Engineer: The target is a 3'-5' exonuclease from Thermotogota: MIDPASTRFIAIDTETTGLDPRKGARLTEIAAVTVLADRILEDEVFQELMNPGVSIPLSISKLTGITNEMVKGKPGIKEVLERFFAWVPREAILIFHNAPFDLSFLNHFSEKYGLEGLGNAYCDTVELWVSSQGGRCRLDEILNHLGIVLPHEMRHRAIGDALGTALAFIKLAESIGPAALKRYIHSSGAWNRRPRTW

The starting minibinder is: MKKKTEDEIVDEMTEHIKVILEDFKEKMSDPDNKMSEEEYFELFVEEVKKSDPDLFDEFVDYFESEEDVKDELEFLFHYYLFR

Backbone model:
């Protein structure tokens, strides 16, 4: 049984230069927001831009608001991941929106740089949503259904999407209850899954 | 006529595909749906070509190959439907 009053959940979002790290896509931003007792802990936030070491395609820059100028001079991916992994509490449960996407990048660069990856359990707001409403969908659609409003300009930046993921999680977890939530918590072993090829 | 900038081509492509993606969103949420997301992406590319072939040819001319245009469409398809 998961006790929301004593369990930290960490909502994580990444921004990238493309879809598949095995095809050369790289990380540009990572952010995380801490949830405890159904509340966001404003003092427990991670947010860093990183230099991907490659150019960011214009279509991605227009969508995320992250430009080549913004990442110039920022720390590289290895340094930011080292800081991020040290920041995440060992006993926390991670939250993603569309977990296979973010996990593919986190796993790829952990392996590339010889970093001990996160061993944390995780859940996916897409999975929680499907269990209640059916159909895979965007974070915006989940937020709209739940009556959660984020400024449009915050979407597709990591901190805004991490916040939206946290807020969606709080409402979805409340709706399904703590006993049912446990069914959607995946063990650290699921981190070894290969990313989808879509 | 004036030569389009990369910004203008990306904006036009984004607007064109948003309309098409709304239709695909409905099809993909059908509980009888048996098609993979990859199969839906291939149908989406075909619809983008068919619905405005002249605009699609502009994408190909600017990005220098149909394969490069398809890569851009794949990113936008994924982000607008799943992110």
């Amino acid at each position: 049984m998961i006790d929301p009053a004593s369990t930290r959940f960490i909502a994580i979002d990444t921004e990238t230069t493309g879809l598949d790290p095995r095809k050369g896509a790289r990380l540009t931003e990572i952010a995380a927001v801490t949830v405890l007792a159904d509340r966001i802990l404003e003092d427990e936030v991670f947010q860093e831009l990183m230099n991907p070491g490659v150019s960011i395609p214009l279509s991605i820059s227009k969508l995320t608001g992250i430009t080549n100028e913004m990442v110039k001079g920022k720390p590289g991916i290895k340094e930011v991941l080292e800081r991020f992994f040290a920041w995440v509490p060992r006993e926390a449960i991670l939250i993603f929106h569309n977990a296979p996407f973010d996990l593919s990048f986190l796993n790829h660069f952990s392996e590339k740089y010889g970093l001990e990856g996160l061993g944390n359990a995780y859940c996916d707001t897409v999975e929680l949503w499907v269990s209640s409403q059916g159909g895979r969908c965007r974070l915006d659609e989940i937020l709209n259904h739940l009556g959660i409003v984020l400024p449009h300009e915050m979407r597709h930046r990591a901190i805004g999407d991490a916040l939206g993921t946290a807020l969606a999680f709080i409402k979805l977890a409340e709706s399904i209850g703590p006993a049912a939530l446990k069914r959607y918590i995946h063990s650290s072993g699921a981190w070894n899954r290969r990313p989808r090829t879509w | 006529m004036k030569k389009k900038t990369e910004d203008e081509i990306v904006d036009e492509m984004t607007e064109h595909i948003k309309v098409i993606l709304e239709d695909f969103k409905e099809k993909m949420s059908d509980p009888d749906n048996k098609m993979s997301e990859e199969e839906y992406f291939e149908l989406f590319v075909e619809e983008v070509k068919k619905s405005d072939p002249d605009l699609f040819d502009e994408f190909v001319d600017y990005f220098e190959s149909e394969e490069d245009v398809k890569d851009e469409l794949e990113f936008l398809f994924h982000y607008y439907l799943f992110r």

Analyst: All structures and effects on binding here are a prediction model's presumably reasonable guesses, not measurements.

Engineer: What do the binder swaps E38M and E74Q do?

Analyst: Predicted affinity is about unchanged, so the starting design remains the incumbent. Binder position 38 has no steady target contact with either side chain. In helix 4, Gln74 rests against the target's Leu19 as Glu74 does, so that contact seems not to need a charge.

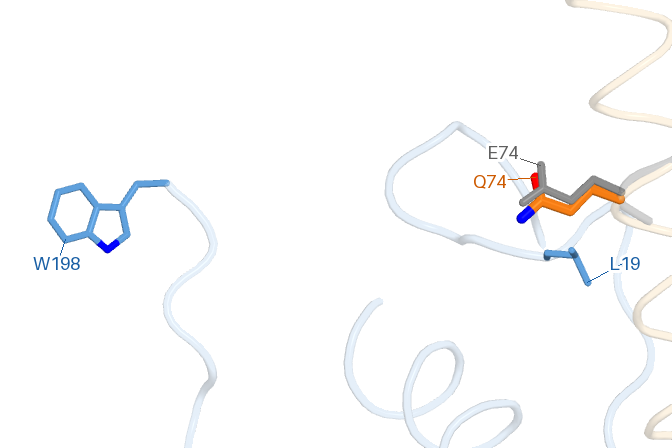
E74Q is shown near target Leu19 and Trp198, with the old side chain gray, the new one orange and target residues blue. In every panel, a dashed line is a polar contact in that particular model; the text counts only contacts that most of the models share.

Engineer: What about F75Y with Y79F, both in helix 4?

Analyst: This variant ranks better and becomes the incumbent. Tyr75 keeps the phenylalanine's contacts with target Gly18, Leu19, Ile60 and Leu63. Phe79 gives up a hydrogen bond to target Glu15 but stays against Leu63 and His156. Nearby, binder His78 gains a hydrogen bond to target Asn98 and contact with Phe101. The helix may sit more snugly, though neither swap can be credited alone.

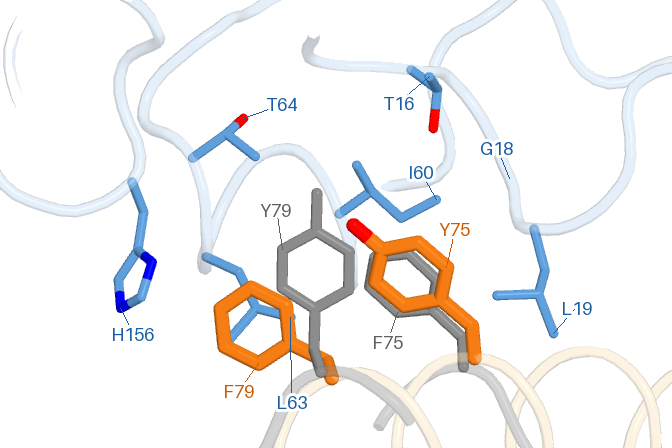
F75Y and Y79F are shown with target Gly18, Leu19, Ile60, Leu63 and His156.

Engineer: How does T14L in helix 1 fare?

Analyst: The modelled interaction gets stronger, and the swap is kept. The binder's threonine has no steady partner, whereas leucine reaches target Lys62, plausibly covering the nonpolar stretch of that side chain. This apparently outweighs the contacts lost between binder Glu6 and target Leu58, and binder Tyr75 and target Leu63.

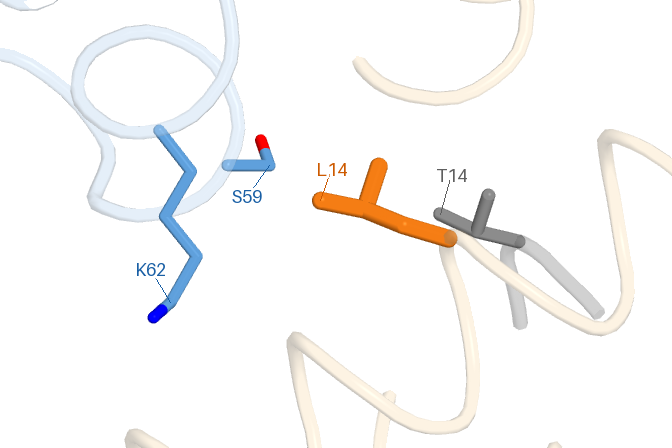
T14L is shown beside target Ser59 and Lys62.

Engineer: And reversing a charge in helix 4, with E72K?

Analyst: Predicted affinity falls, so Glu72 stays. The glutamate hydrogen-bonds to target Ser59 and lies against Ile60, while lysine finds no lasting contact. Binder Asp71 also loses its salt bridge to target Lys23. Ser59 probably suits a hydrogen-bond acceptor, a role the charged lysine side chain cannot fill.

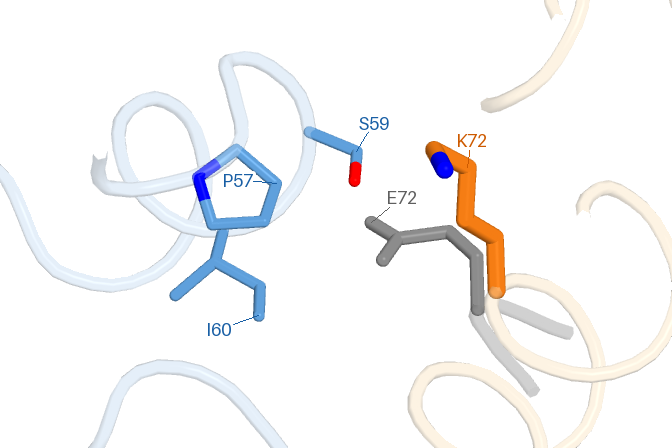
E72K is shown with target Pro57, Ser59 and Ile60.

Engineer: What comes of E6Q in helix 1 with F63T in helix 3?

Analyst: The predicted effect is positive, and both swaps join the incumbent. Position 6 only grazes target Leu58 either way, and Thr63 drops the phenylalanine's contact with target Pro57. The gains lie elsewhere: binder Tyr62 meets target Leu58 and hydrogen-bonds to the Ser59 backbone, and binder Leu76 also reaches Ser59. Removing a bulky ring may let them approach, but its effect is not isolated.

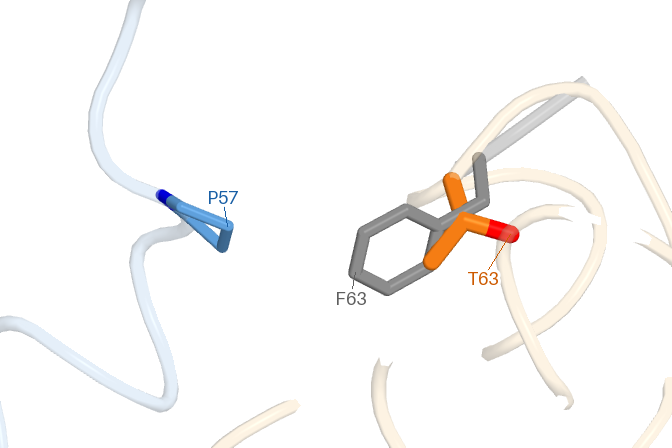
F63T is shown next to target Pro57.

Engineer: How about Y75S and F82L in helix 4?

Analyst: The variant ranks far worse and is dropped. Ser75 hydrogen-bonds to the backbone of target Leu19 but cannot replace a ring spread over Gly18, Leu19 and Ile60. Leu82 touches target Arg136 and Trp198, yet loses Phe82's backbone hydrogen bond to His97. Binder Phe79 also shifts from target His156 and Arg138 toward Gly18, Ile60 and Phe101. Lost aromatic bulk at either site could be responsible.

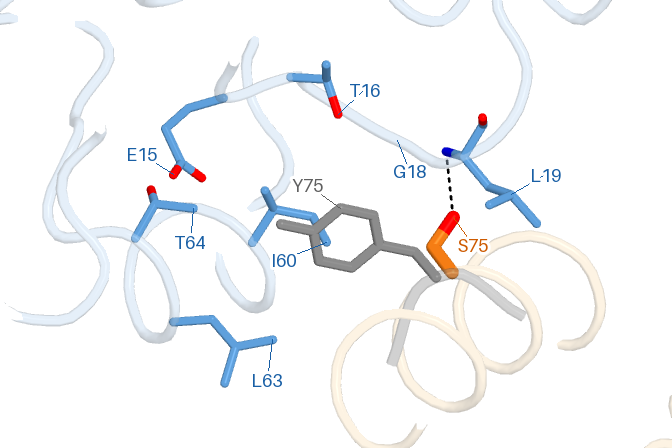
Y75S is shown among target Gly18, Leu19, Ile60 and Leu63.

Engineer: What happens with V10F in helix 1 and L76F in helix 4?

Analyst: Predicted affinity falls sharply, and the incumbent stands. Val10 fits against target Leu58, Ser59 and Lys62, whereas Phe10 loses Leu58. Phe76 keeps target Ser59 and adds Leu63, but binder Leu14, Tyr62 and Glu74 lose interactions with target Lys62, Leu58 and Lys23, respectively. One or both rings may crowd an already filled patch.

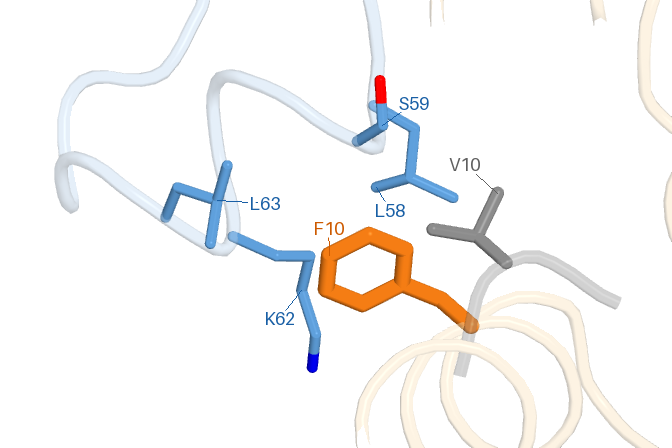
V10F is shown with target Leu58, Ser59, Lys62 and Leu63.

Engineer: And E37G in helix 2, together with F79Q?

Analyst: That pair is computed to be unfavorable and is not kept. Glycine removes the salt bridge to target Arg136 and generally makes a helix less stable. Gln79 still meets target Leu63 but loses His156 and the backbone hydrogen bond to Arg138. A flexible amide may fill this site less well than a ring, and new contacts with target Trp198 do not compensate.

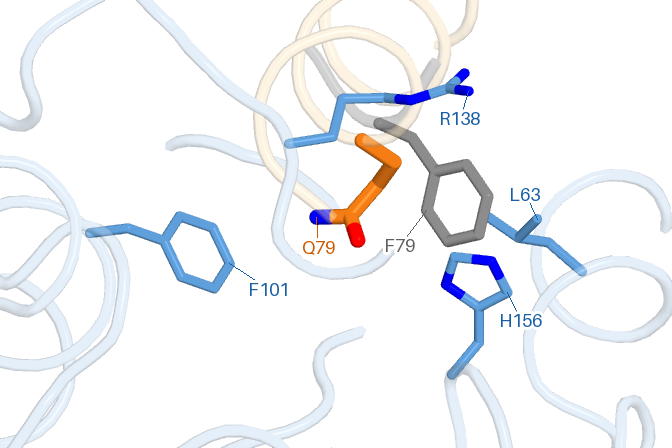
F79Q is shown with target Leu63, Phe101, Arg138 and His156.

Engineer: What about E74M with R83H, at the binder's tail?

Analyst: The modelled interaction gets weaker, so neither is carried forward. Met74 keeps contact with target Leu19 but cannot form the salt bridge to Lys23, which Glu74 makes in the incumbent though not in the starting design. His83 trades arginine's salt bridge to target Glu15 and contacts with Phe101 and Arg155 for a hydrogen bond to Asp161. Either lost charge pair could contribute.

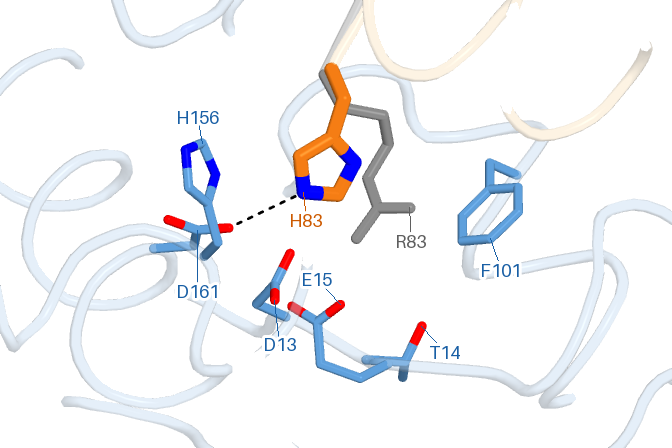
R83H is shown near target Asp13, Glu15, Phe101 and Asp161.

Engineer: How do F82Y and R83Y compare?

Analyst: They rank about level with the incumbent, which stays. Tyr82 keeps the backbone bond to target His97, exchanges Arg136 for Asn98, Val126 and Trp198, and takes over residue 83's backbone bond with Leu139. Tyr83 leaves target Glu15 for His97. The tail seems to find another arrangement whose gains offset its losses, so a positive charge there is not indispensable.

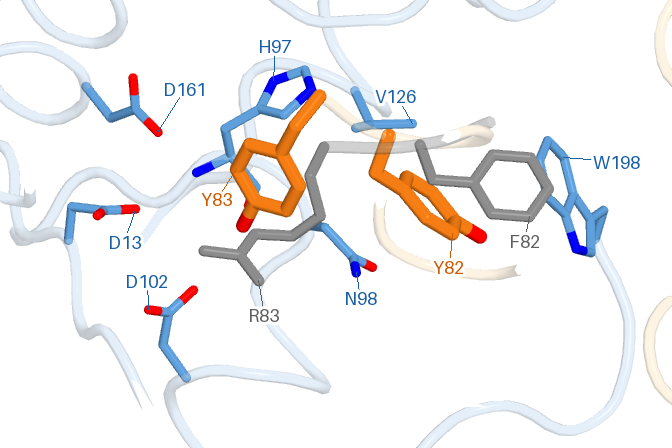
F82Y and R83Y are shown with target His97, Asn98, Val126 and Trp198.

Engineer: What is the effect of F79G with F82T?

Analyst: The predicted effect is strongly negative, and both are discarded. Gly79 merely brushes target Leu63, losing His156 and the backbone bond to Arg138. Thr82 retains the backbone bond to target His97 but no longer leans on Arg136. The salt bridges of binder Glu37 and Glu74 go too, suggesting that one or both rings help position the wider interface.

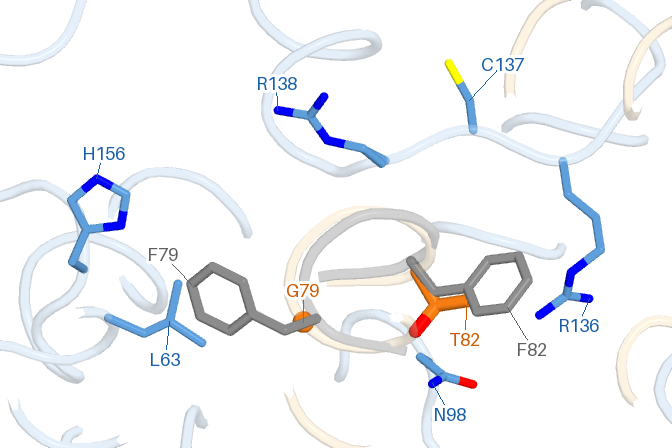
F79G and F82T are shown with target Leu63, Arg136, Arg138 and His156.

Engineer: And E37I with F79Y?

Analyst: Predicted affinity holds about steady, leaving the incumbent in place. Ile37 forfeits the salt bridge to target Arg136. Tyr79 preserves the phenylalanine's contacts and adds a hydrogen bond to target His156. Either ring seems acceptable at 79, although a gain there could be masking a loss at 37.

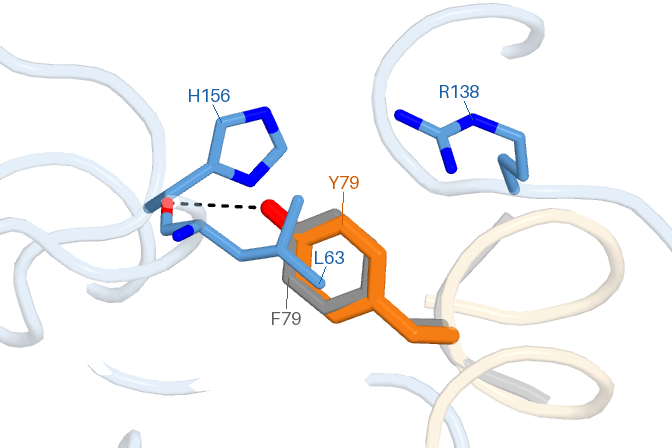
F79Y is shown beside target Leu63, Arg138 and His156.

Engineer: What does R83K do alone?

Analyst: It is computed to be roughly neutral, so Arg83 stays. Lysine keeps the salt bridge to target Glu15 and the backbone bond with Leu139, and adds a bridge to Asp13, while losing Phe101 and Arg155. This acidic pocket appears to accept either positive side chain.

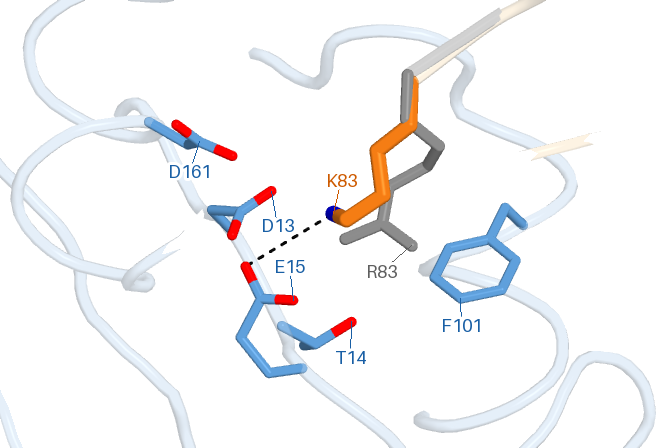
R83K is shown with target Asp13, Glu15 and Phe101.

Engineer: How about L14I with F82Q?

Analyst: This variant ranks worse and is set aside. Leu14 touches target Lys62 and Leu63 in the incumbent, but isoleucine reaches only Lys62. Gln82 just skims target His97, Arg136 and nearby residues, without the phenylalanine's firm contacts. That fits a preference for a ring at 82, though the altered branching at 14 may share the cost.

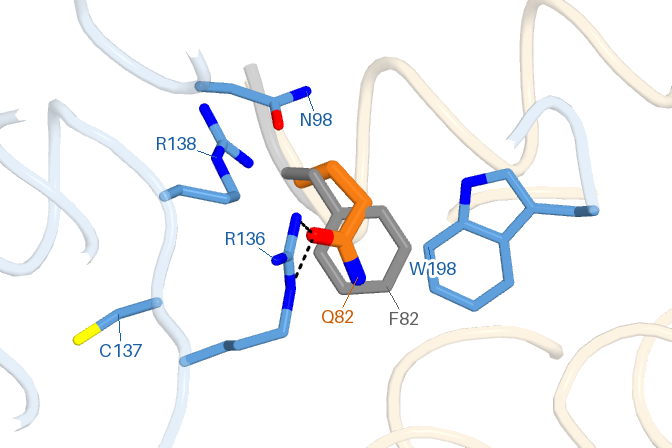
F82Q is shown near target Asn98, Arg136, Arg138 and Trp198.

Engineer: And D11A in helix 1 with E37D?

Analyst: The modelled interaction is about as strong as before, and the incumbent is retained. Ala11 loses the salt bridge to target Lys62, perhaps tolerably because binder Asp7 also pairs with that lysine. The shorter Asp37 still bridges to target Arg136 and adds contact with Trp198.

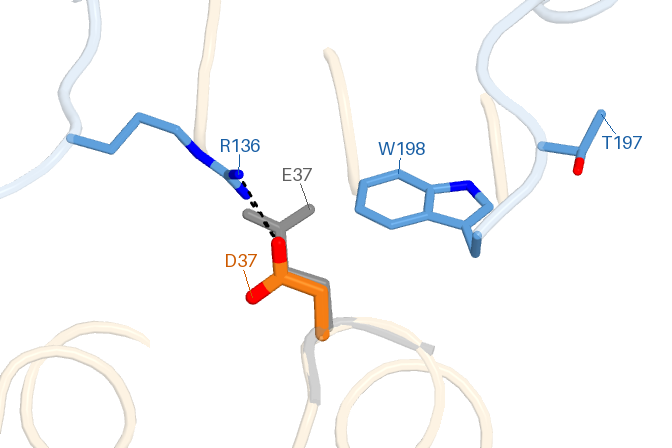
E37D is shown with target Arg136, Thr197 and Trp198.

Engineer: Which design is best overall?

Analyst: The one carrying E6Q, T14L, F63T, F75Y and Y79F, which ranks far better than the start and has a confidently predicted interface: MKKKTQDEIVDEMLEHIKVILEDFKEKMSDPDNKMSEEEYFELFVEEVKKSDPDLFDEFVDYTESEEDVKDELEYLFHFYLFR

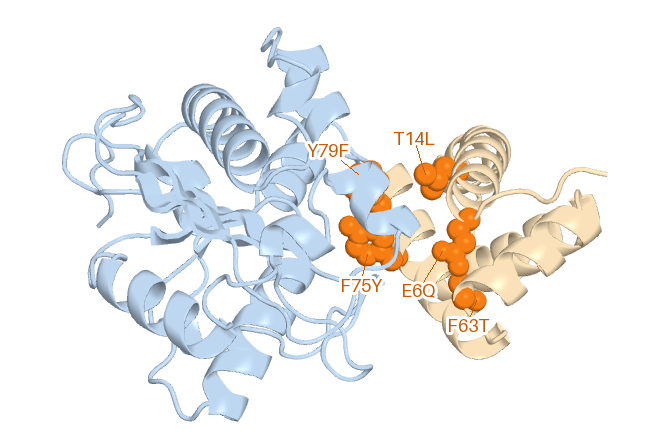
The final complex is shown with the target pale blue, the binder pale orange and side chains that differ from the start as orange spheres.

Engineer: What does this target want from a binder?

Analyst: The predictions favor an aromatic face on helix 4: position 75 against target Gly18, Leu19 and Ile60, position 79 against Leu63 and His156, and position 82 near His97 and Arg136. Phenylalanine and tyrosine both appear workable. On helix 1, they favor a compact valine at 10 and leucine at 14, beside target Lys62.

Among polar contacts, they favor binder Glu72 as an acceptor for target Ser59, and possibly Glu74 opposite target Lys23. Arginine or lysine at 83 suits target Glu15, though tyrosines at both 82 and 83 do about as well. The salt bridges from binder positions 11 and 37 look more negotiable.

The predictions argue against lysine at 72, bulky rings at 10 and 76 together, and small or nonaromatic replacements at 75, 79 and 82, with the caution that most of this evidence comes from paired swaps.